Client: The target is a Brassica GRF-type zinc finger domain-containing protein: MTDPYYADVKQHRRDADWRDCVLYAHHKIPKKCTCGGPIRLGTDEQGVSYYECKEFQDDGFHIRHRCFDAIEEELEELKEEVADQAKSRMKMEDEIKKMREEINLLKEFVKCPRCLINVLCYV

The starting design is an 89-residue minibinder: GVIKIKISRKEYRKLTKKQLKKFDKLSPKEEKEIIKEAKKILKKVDPVEVIDKNGNVLLRLTKEMLKKPPNRAYIFQVFQILYLIKKYQ

A model of the two together, with the target as the first chain:
Amino acid sequence: MTDPYYADVKQHRRDADWRDCVLYAHHKIPKKCTCGGPIRLGTDEQGVSYYECKEFQDDGFHIRHRCFDAIEEELEELKEEVADQAKSRMKMEDEIKKMREEINLLKEFVKCPRCLINVLCYV
Amino acid sequence: GVIKIKISRKEYRKLTKKQLKKFDKLSPKEEKEIIKEAKKILKKVDPVEVIDKNGNVLLRLTKEMLKKPPNRAYIFQVFQILYLIKKYQ
């Protein structure tokens, strides 16, 4: 007797395997072919290097990408990631600076009894 | 004739995520219609190629390709090519 939940999990895992293959086949430096097979380094007669499926057939299903193009894409996306992280860091630093200024204002406010009385009176 | 469709690898990956969601909603009958529609297009145009900015082939649809027994990944790739043909015509 098959548990309905367990049967669904088995089917989902089988479906996920081919989904990962199609999702990552053309990802920067390819890791797997759409067939699920491994990627190797190949060279054509002109000396051009390729990341290609071990079972490559020029059939439109197996992948083959020029190494230089794949590496350029990887570098471009890495540069974008670094730039995004630097921008996020600058925003966080600005927010921390503002928070410190607010804390310093509150510290001065608490140290001065007249300032504290004025705020309590304006409510 | 021949059809070549250019798309960046970034756009292709984004499309793949969206199209997988649509593909998961298809019935078995609708999946069979994907192959029938591809055969119709291939009577007029062979091959249909999807290439990136550098000329690397991302997908190719040919009559020879359709002679092979289909699996889910293959049917999905045909589904994707049919969408791209429709969008870029």

What is the site like?

Consultant: The target offers a helix bearing Trp18, Arg19, Val22 and Leu23, followed by His26 and His27. A loop spans Asp58 to Phe61, a strand carries His65 and Arg66, and Asp69, Glu73 and Glu80 add negative charge. All structures and outcomes here are computed predictions, not measurements.

Client: In the binder's fourth helix, Ala73 touches target Trp18 and Phe61, and Tyr74 touches Phe61. Does Ala73Arg/Tyr74Phe leave predicted binding better or worse?

Consultant: Neither; it looks about equal, so the starting design remains the current lead. Arg73 hydrogen-bonds to the target backbone at Thr34 and Cys35, and Phe74 still meets Phe61. Binder Lys68 loses its salt bridge to target Asp59, perhaps offsetting the gain.

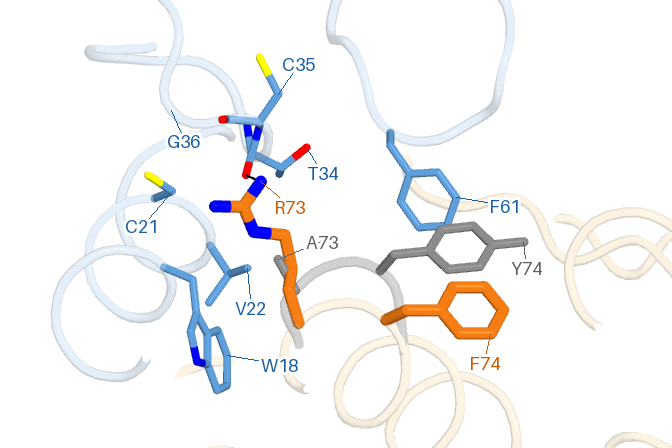
Ala73Arg/Tyr74Phe near target Trp18, Thr34, Cys35 and Phe61, with old side chains gray, new ones orange and target residues blue. These views use one predicted model apiece and draw its polar contacts as dashes; some don't hold up in repeat predictions, and the text doesn't count them.

Client: Next to Ala73, binder Arg72 touches target Trp18 and pairs with Asp15, though near the positive Arg19. Would Arg72Glu/Ala73Glu strengthen the modelled grip?

Consultant: No, it weakens it, and no reliable pose emerges. Two acids may suit the surroundings of Trp18 and Asp15 poorly.

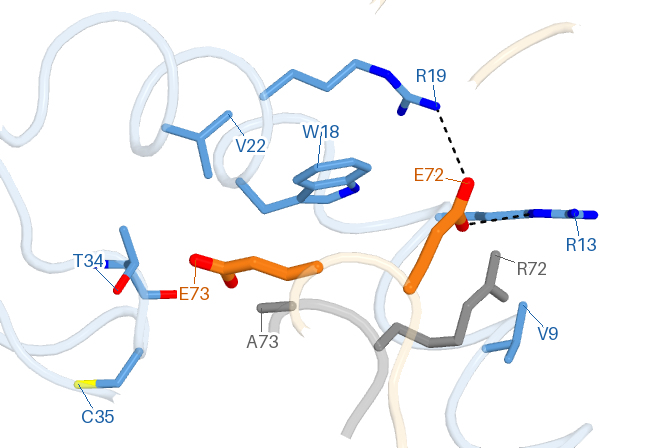
Arg72Glu/Ala73Glu near target Trp18, Arg19 and Val22.

Client: Thr16, in the binder's first helix, rests against target Val22 and Leu23. Is predicted binding preserved with Thr16Ile?

Consultant: Preserved and improved, making this the current lead. Ile16 keeps both contacts and reaches target His26. Replacing a hydroxyl with more hydrocarbon probably suits this greasy patch.

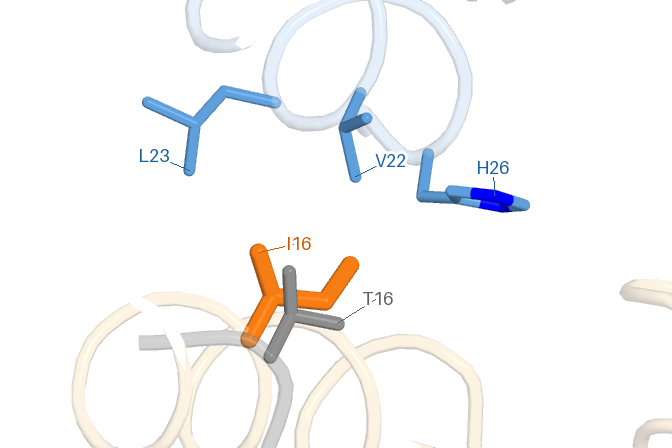
Thr16Ile beside target Val22, Leu23 and His26.

Client: Binder loop residues Asn54 and Asn56 meet target Asp69, with Asn56 also bonding to Arg66's backbone. Binder strand residue Arg60 pairs with target Asp58. Is Asn54His/Asn56Lys/Arg60Gln expected to bind better or worse?

Consultant: Far worse, with no dependable pose. Losing hydrogen bonds and a salt bridge together could explain it, but no single swap can be blamed.

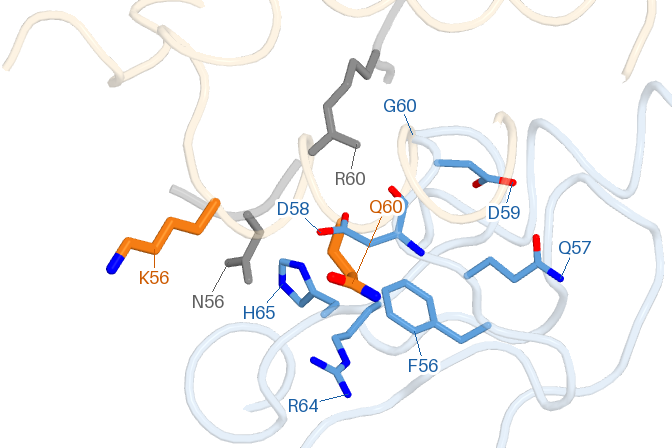
Asn56Lys and Arg60Gln, laid onto the earlier pose, near target Asp58, Gly60 and His65.

Client: Arg9, in the binder's first helix, pairs with target Glu73 and hydrogen-bonds to His65 and the backbone of His27 and Lys28. Would Arg9Trp tighten the predicted grip?

Consultant: No, it weakens it greatly, leaving the pose uncertain. A bulky, neutral ring presumably cannot replace arginine's charge and fan of hydrogen bonds.

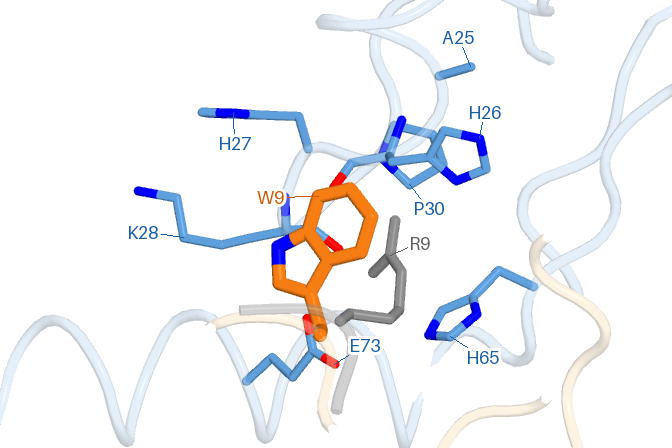
Arg9Trp, laid onto the earlier pose, near target His27, Lys28, His65 and Glu73.

Client: Along that helix, binder Leu20 touches target Trp18, Arg19 and Leu23. Does modelled binding survive Arg9Ile/Leu20Arg?

Consultant: No, it is sharply reduced, again without a trustworthy pose. Isoleucine cannot make Arg9's polar links, and Arg20 would bring positive charge near target Arg19. Either could hurt.

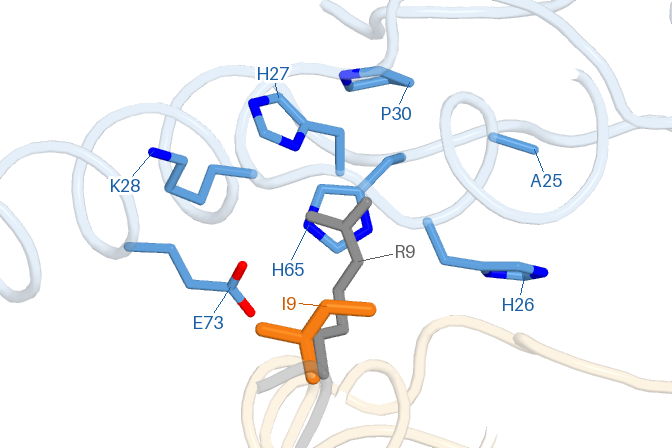
Arg9Ile, laid onto the earlier pose, near target His27, His65 and Glu73.

Client: Binder Tyr74 still leans on target Phe61. Is Tyr74Phe alone predicted to be better or worse?

Consultant: Far worse. Phe74 keeps that contact, while binder Arg9 loses hydrogen bonds to target His27 and His65. The local contacts don't explain such a drop, and the swap was tolerated alongside Ala73Arg in the starting design, so context seems to matter.

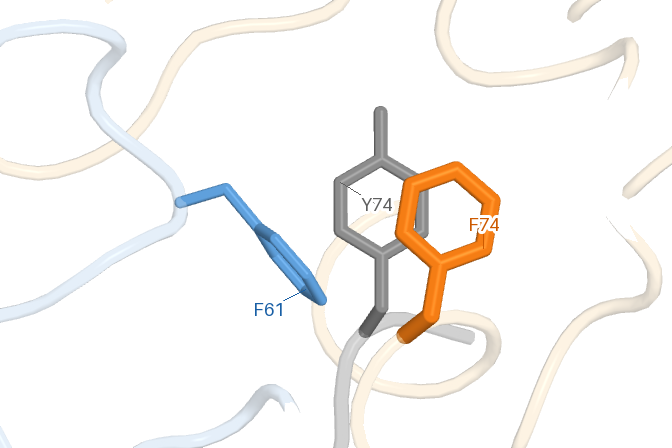
Tyr74Phe beside target Phe61, with the old binder laid onto the new pose.

Client: Binder loop residue Asp52 lies near the similarly charged target Glu73. Would Asp52Asn strengthen the computed grip?

Consultant: No, it weakens it. Asn52 only grazes Glu73, and binder Arg9 again loses those bonds. Removing repulsion sounds helpful, but the aspartate may help position Arg9.

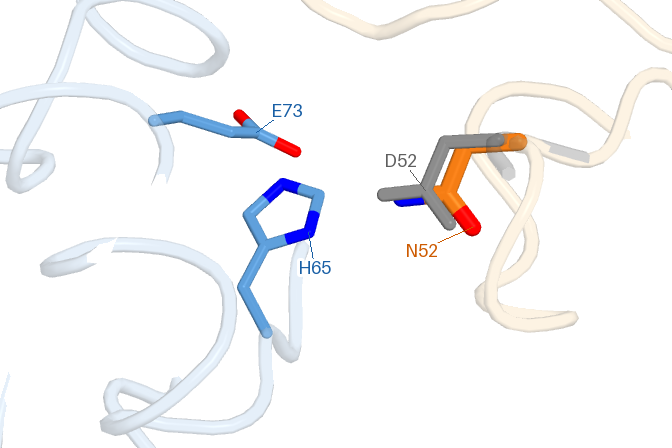
Asp52Asn near target His65 and Glu73.

Client: Binder Ile16 covers target Val22, Leu23 and His26, while Asn54 touches Asp69 and Arg72 touches Trp18. Is predicted binding preserved with Ile16Val/Asn54His/Arg72Leu?

Consultant: No, it's reduced. Val16 reaches only Leu23, His54 just brushes target Arg66, and Leu72 keeps Trp18. Thinner packing at position 16 is one plausible cause among the three.

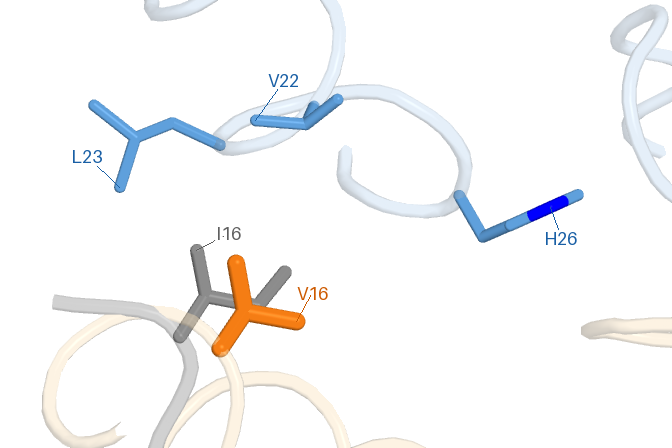
Ile16Val beside target Val22, Leu23 and His26.

Client: In the binder's first helix, Tyr12 touches target His26, while Arg13 contacts His26 and His27 and pairs with Glu73 and Glu77. Does Tyr12His/Arg13Glu make modelled binding better or worse?

Consultant: Far worse. His12 retains His26, but Glu13 loses both salt bridges and scarcely reaches target Lys28. An acid facing two glutamates is a likely liability.

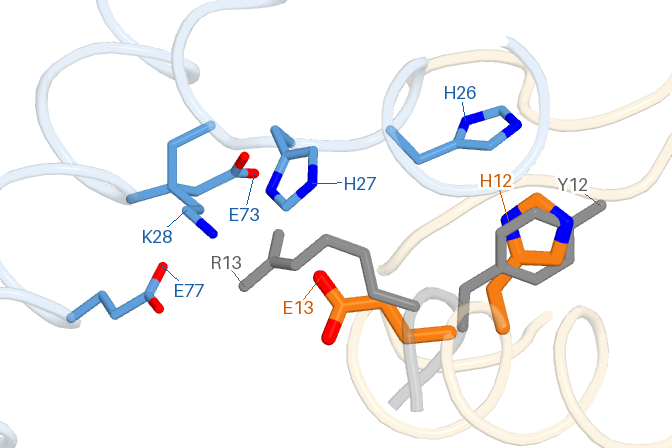
Tyr12His/Arg13Glu near target His26, His27, Glu73 and Glu77.

Client: Binder Ile16 sits on the target's Val22 patch, and Tyr74 on its Phe61. Would Ile16Tyr/Tyr74Arg improve the predicted grip?

Consultant: No, it weakens it greatly, and no convincing pose appears. Tyrosine may crowd the patch, while arginine gives up an aromatic pairing.

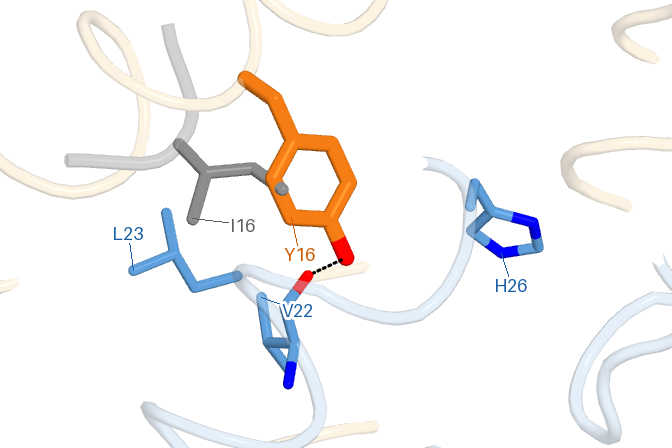
Ile16Tyr beside target Val22, Leu23 and His26.

Client: Binder Arg13 has its two salt bridges, Asn54 touches target Asp69, and strand residue Leu59 skims target Gly60. Is expected binding preserved with Arg13His/Asn54Ser/Leu59Ile?

Consultant: Preserved and improved; all three enter the current lead. His13 nestles against target Leu23 and His27 and hydrogen-bonds to Leu23's backbone, while Ser54 and Ile59 make only faint contact. Credit can't be divided, but Arg13's salt bridges appear dispensable, as do some backbone bonds that binder Arg9 loses here.

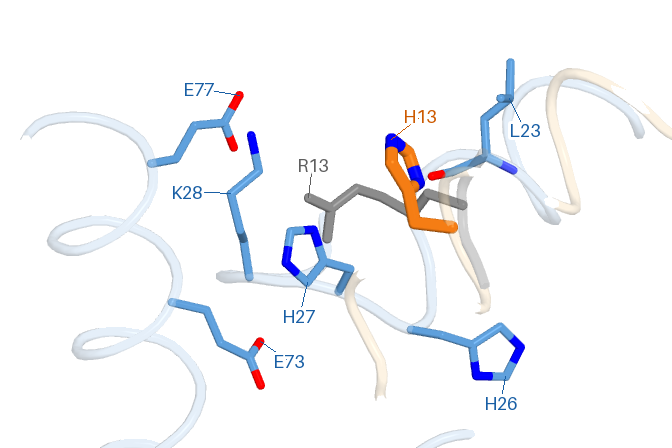
Arg13His near target Leu23, His27, Glu73 and Glu77.

Client: Asp24, in the binder's first helix, pairs with target Arg19, and Gln77, in its fourth, hydrogen-bonds to target His26. Is Asp24Glu/Gln77His predicted to bind better or worse?

Consultant: Better, and it becomes the current lead. The longer Glu24 keeps the salt bridge and adds packing against target Trp18 and Arg19, while His77 lies against His26. Either closer fit could contribute.

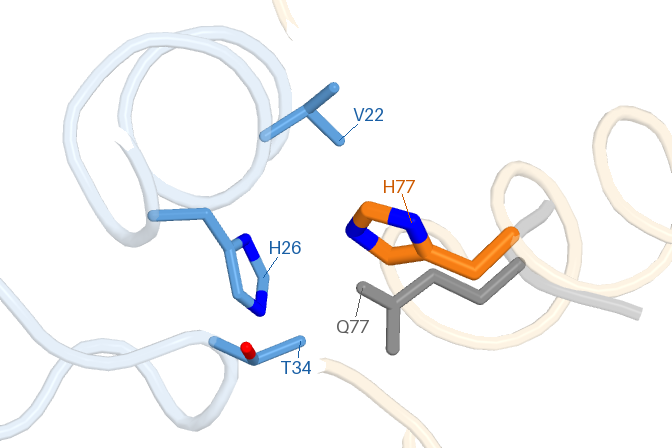
Gln77His near target Val22, His26 and Thr34.

Client: Binder Ile16 now touches target Val22, while Gln80, in the fourth helix, has no lasting contact. Would Ile16Thr/Gln80His strengthen the modelled grip?

Consultant: No, it weakens it greatly. Thr16 hardly reaches Val22, His80 finds no steady partner, and binder Lys10 loses its salt bridge to target Glu80. This fits the earlier preference for isoleucine, though His80 may contribute.

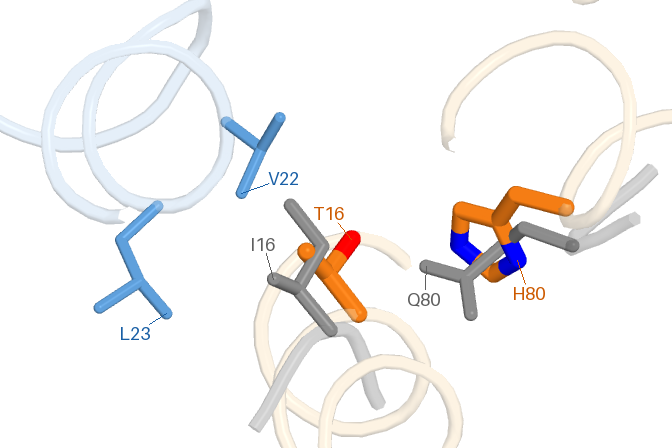
Ile16Thr/Gln80His, with target Val22 and Leu23.

Client: Binder Ile59 skims target Gly60 and Phe61, and Arg60 bonds to Asp58 and Gly60. Is predicted binding preserved with Ile59Tyr/Arg60His?

Consultant: No, it's reduced. Tyr59 reaches target His26, and His60 contacts Asp59 and Gly60. The lost Asp58 salt bridge may outweigh those contacts.

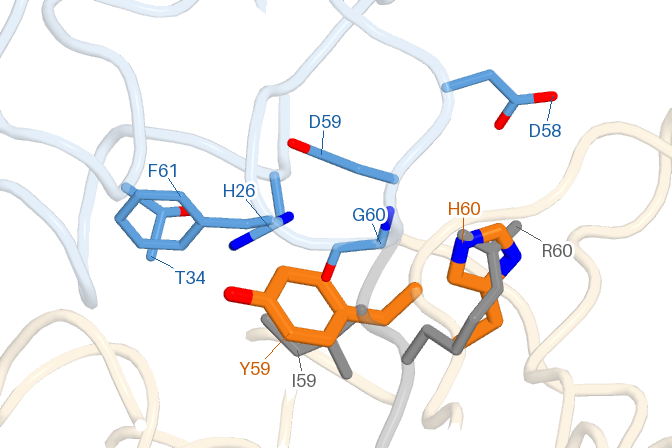
Ile59Tyr/Arg60His near target His26, Asp58, Asp59 and Gly60.

Client: Glu33, in the binder's second helix, has no steady target contact, and Arg72 touches target Trp18. Does Glu33Lys/Arg72Lys leave computed binding better or worse?

Consultant: Neither; it looks about equal, so the current lead stays. Lys33 likewise finds no partner, and Lys72 touches Trp18, probably because it offers a similarly long side chain.

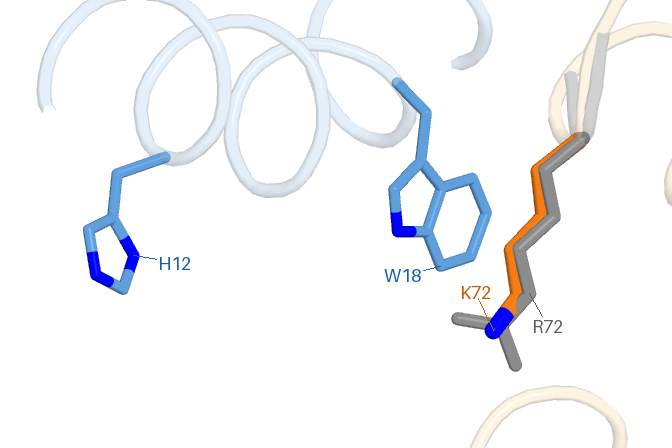
Arg72Lys near target His12 and Trp18.

Client: Which design is best overall?

Consultant: The one carrying Arg13His/Thr16Ile/Asp24Glu/Asn54Ser/Leu59Ile/Gln77His, predicted to bind far better than the start, with a confidently modelled interface: GVIKIKISRKEYHKLIKKQLKKFEKLSPKEEKEIIKEAKKILKKVDPVEVIDKSGNVLIRLTKEMLKKPPNRAYIFHVFQILYLIKKYQ

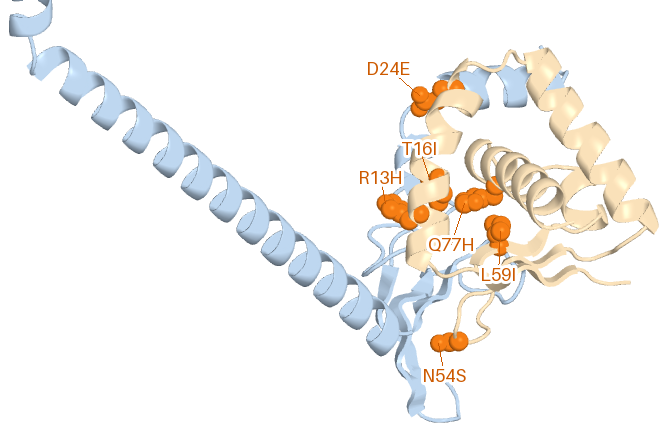
The final complex, with the target pale blue, the binder pale orange and changed side chains as orange spheres.

Client: What does this target want from a binder?

Consultant: The predictions favor hydrophobic cover for target Trp18, Val22 and Leu23, supplied by binder Ile16, Leu20, Phe23 and Phe76, and tyrosine at binder position 74 against target Phe61. Around that, they favor binder Arg9 reaching target His65 and Glu73, and Arg60 pairing with target Asp58.

With support only from combined swaps, they favor histidines at binder positions 13 and 77 beside target His27 and His26, Glu24 against target Arg19, and a small polar residue at 54 near target Asp69. Binder position 72 accepts arginine or lysine.

They argue against replacing binder Arg9 or neutralizing Asp52 and, less certainly, against replacing Arg60, putting acids at 13, 72 or 73, or making position 16 smaller, more polar or aromatic.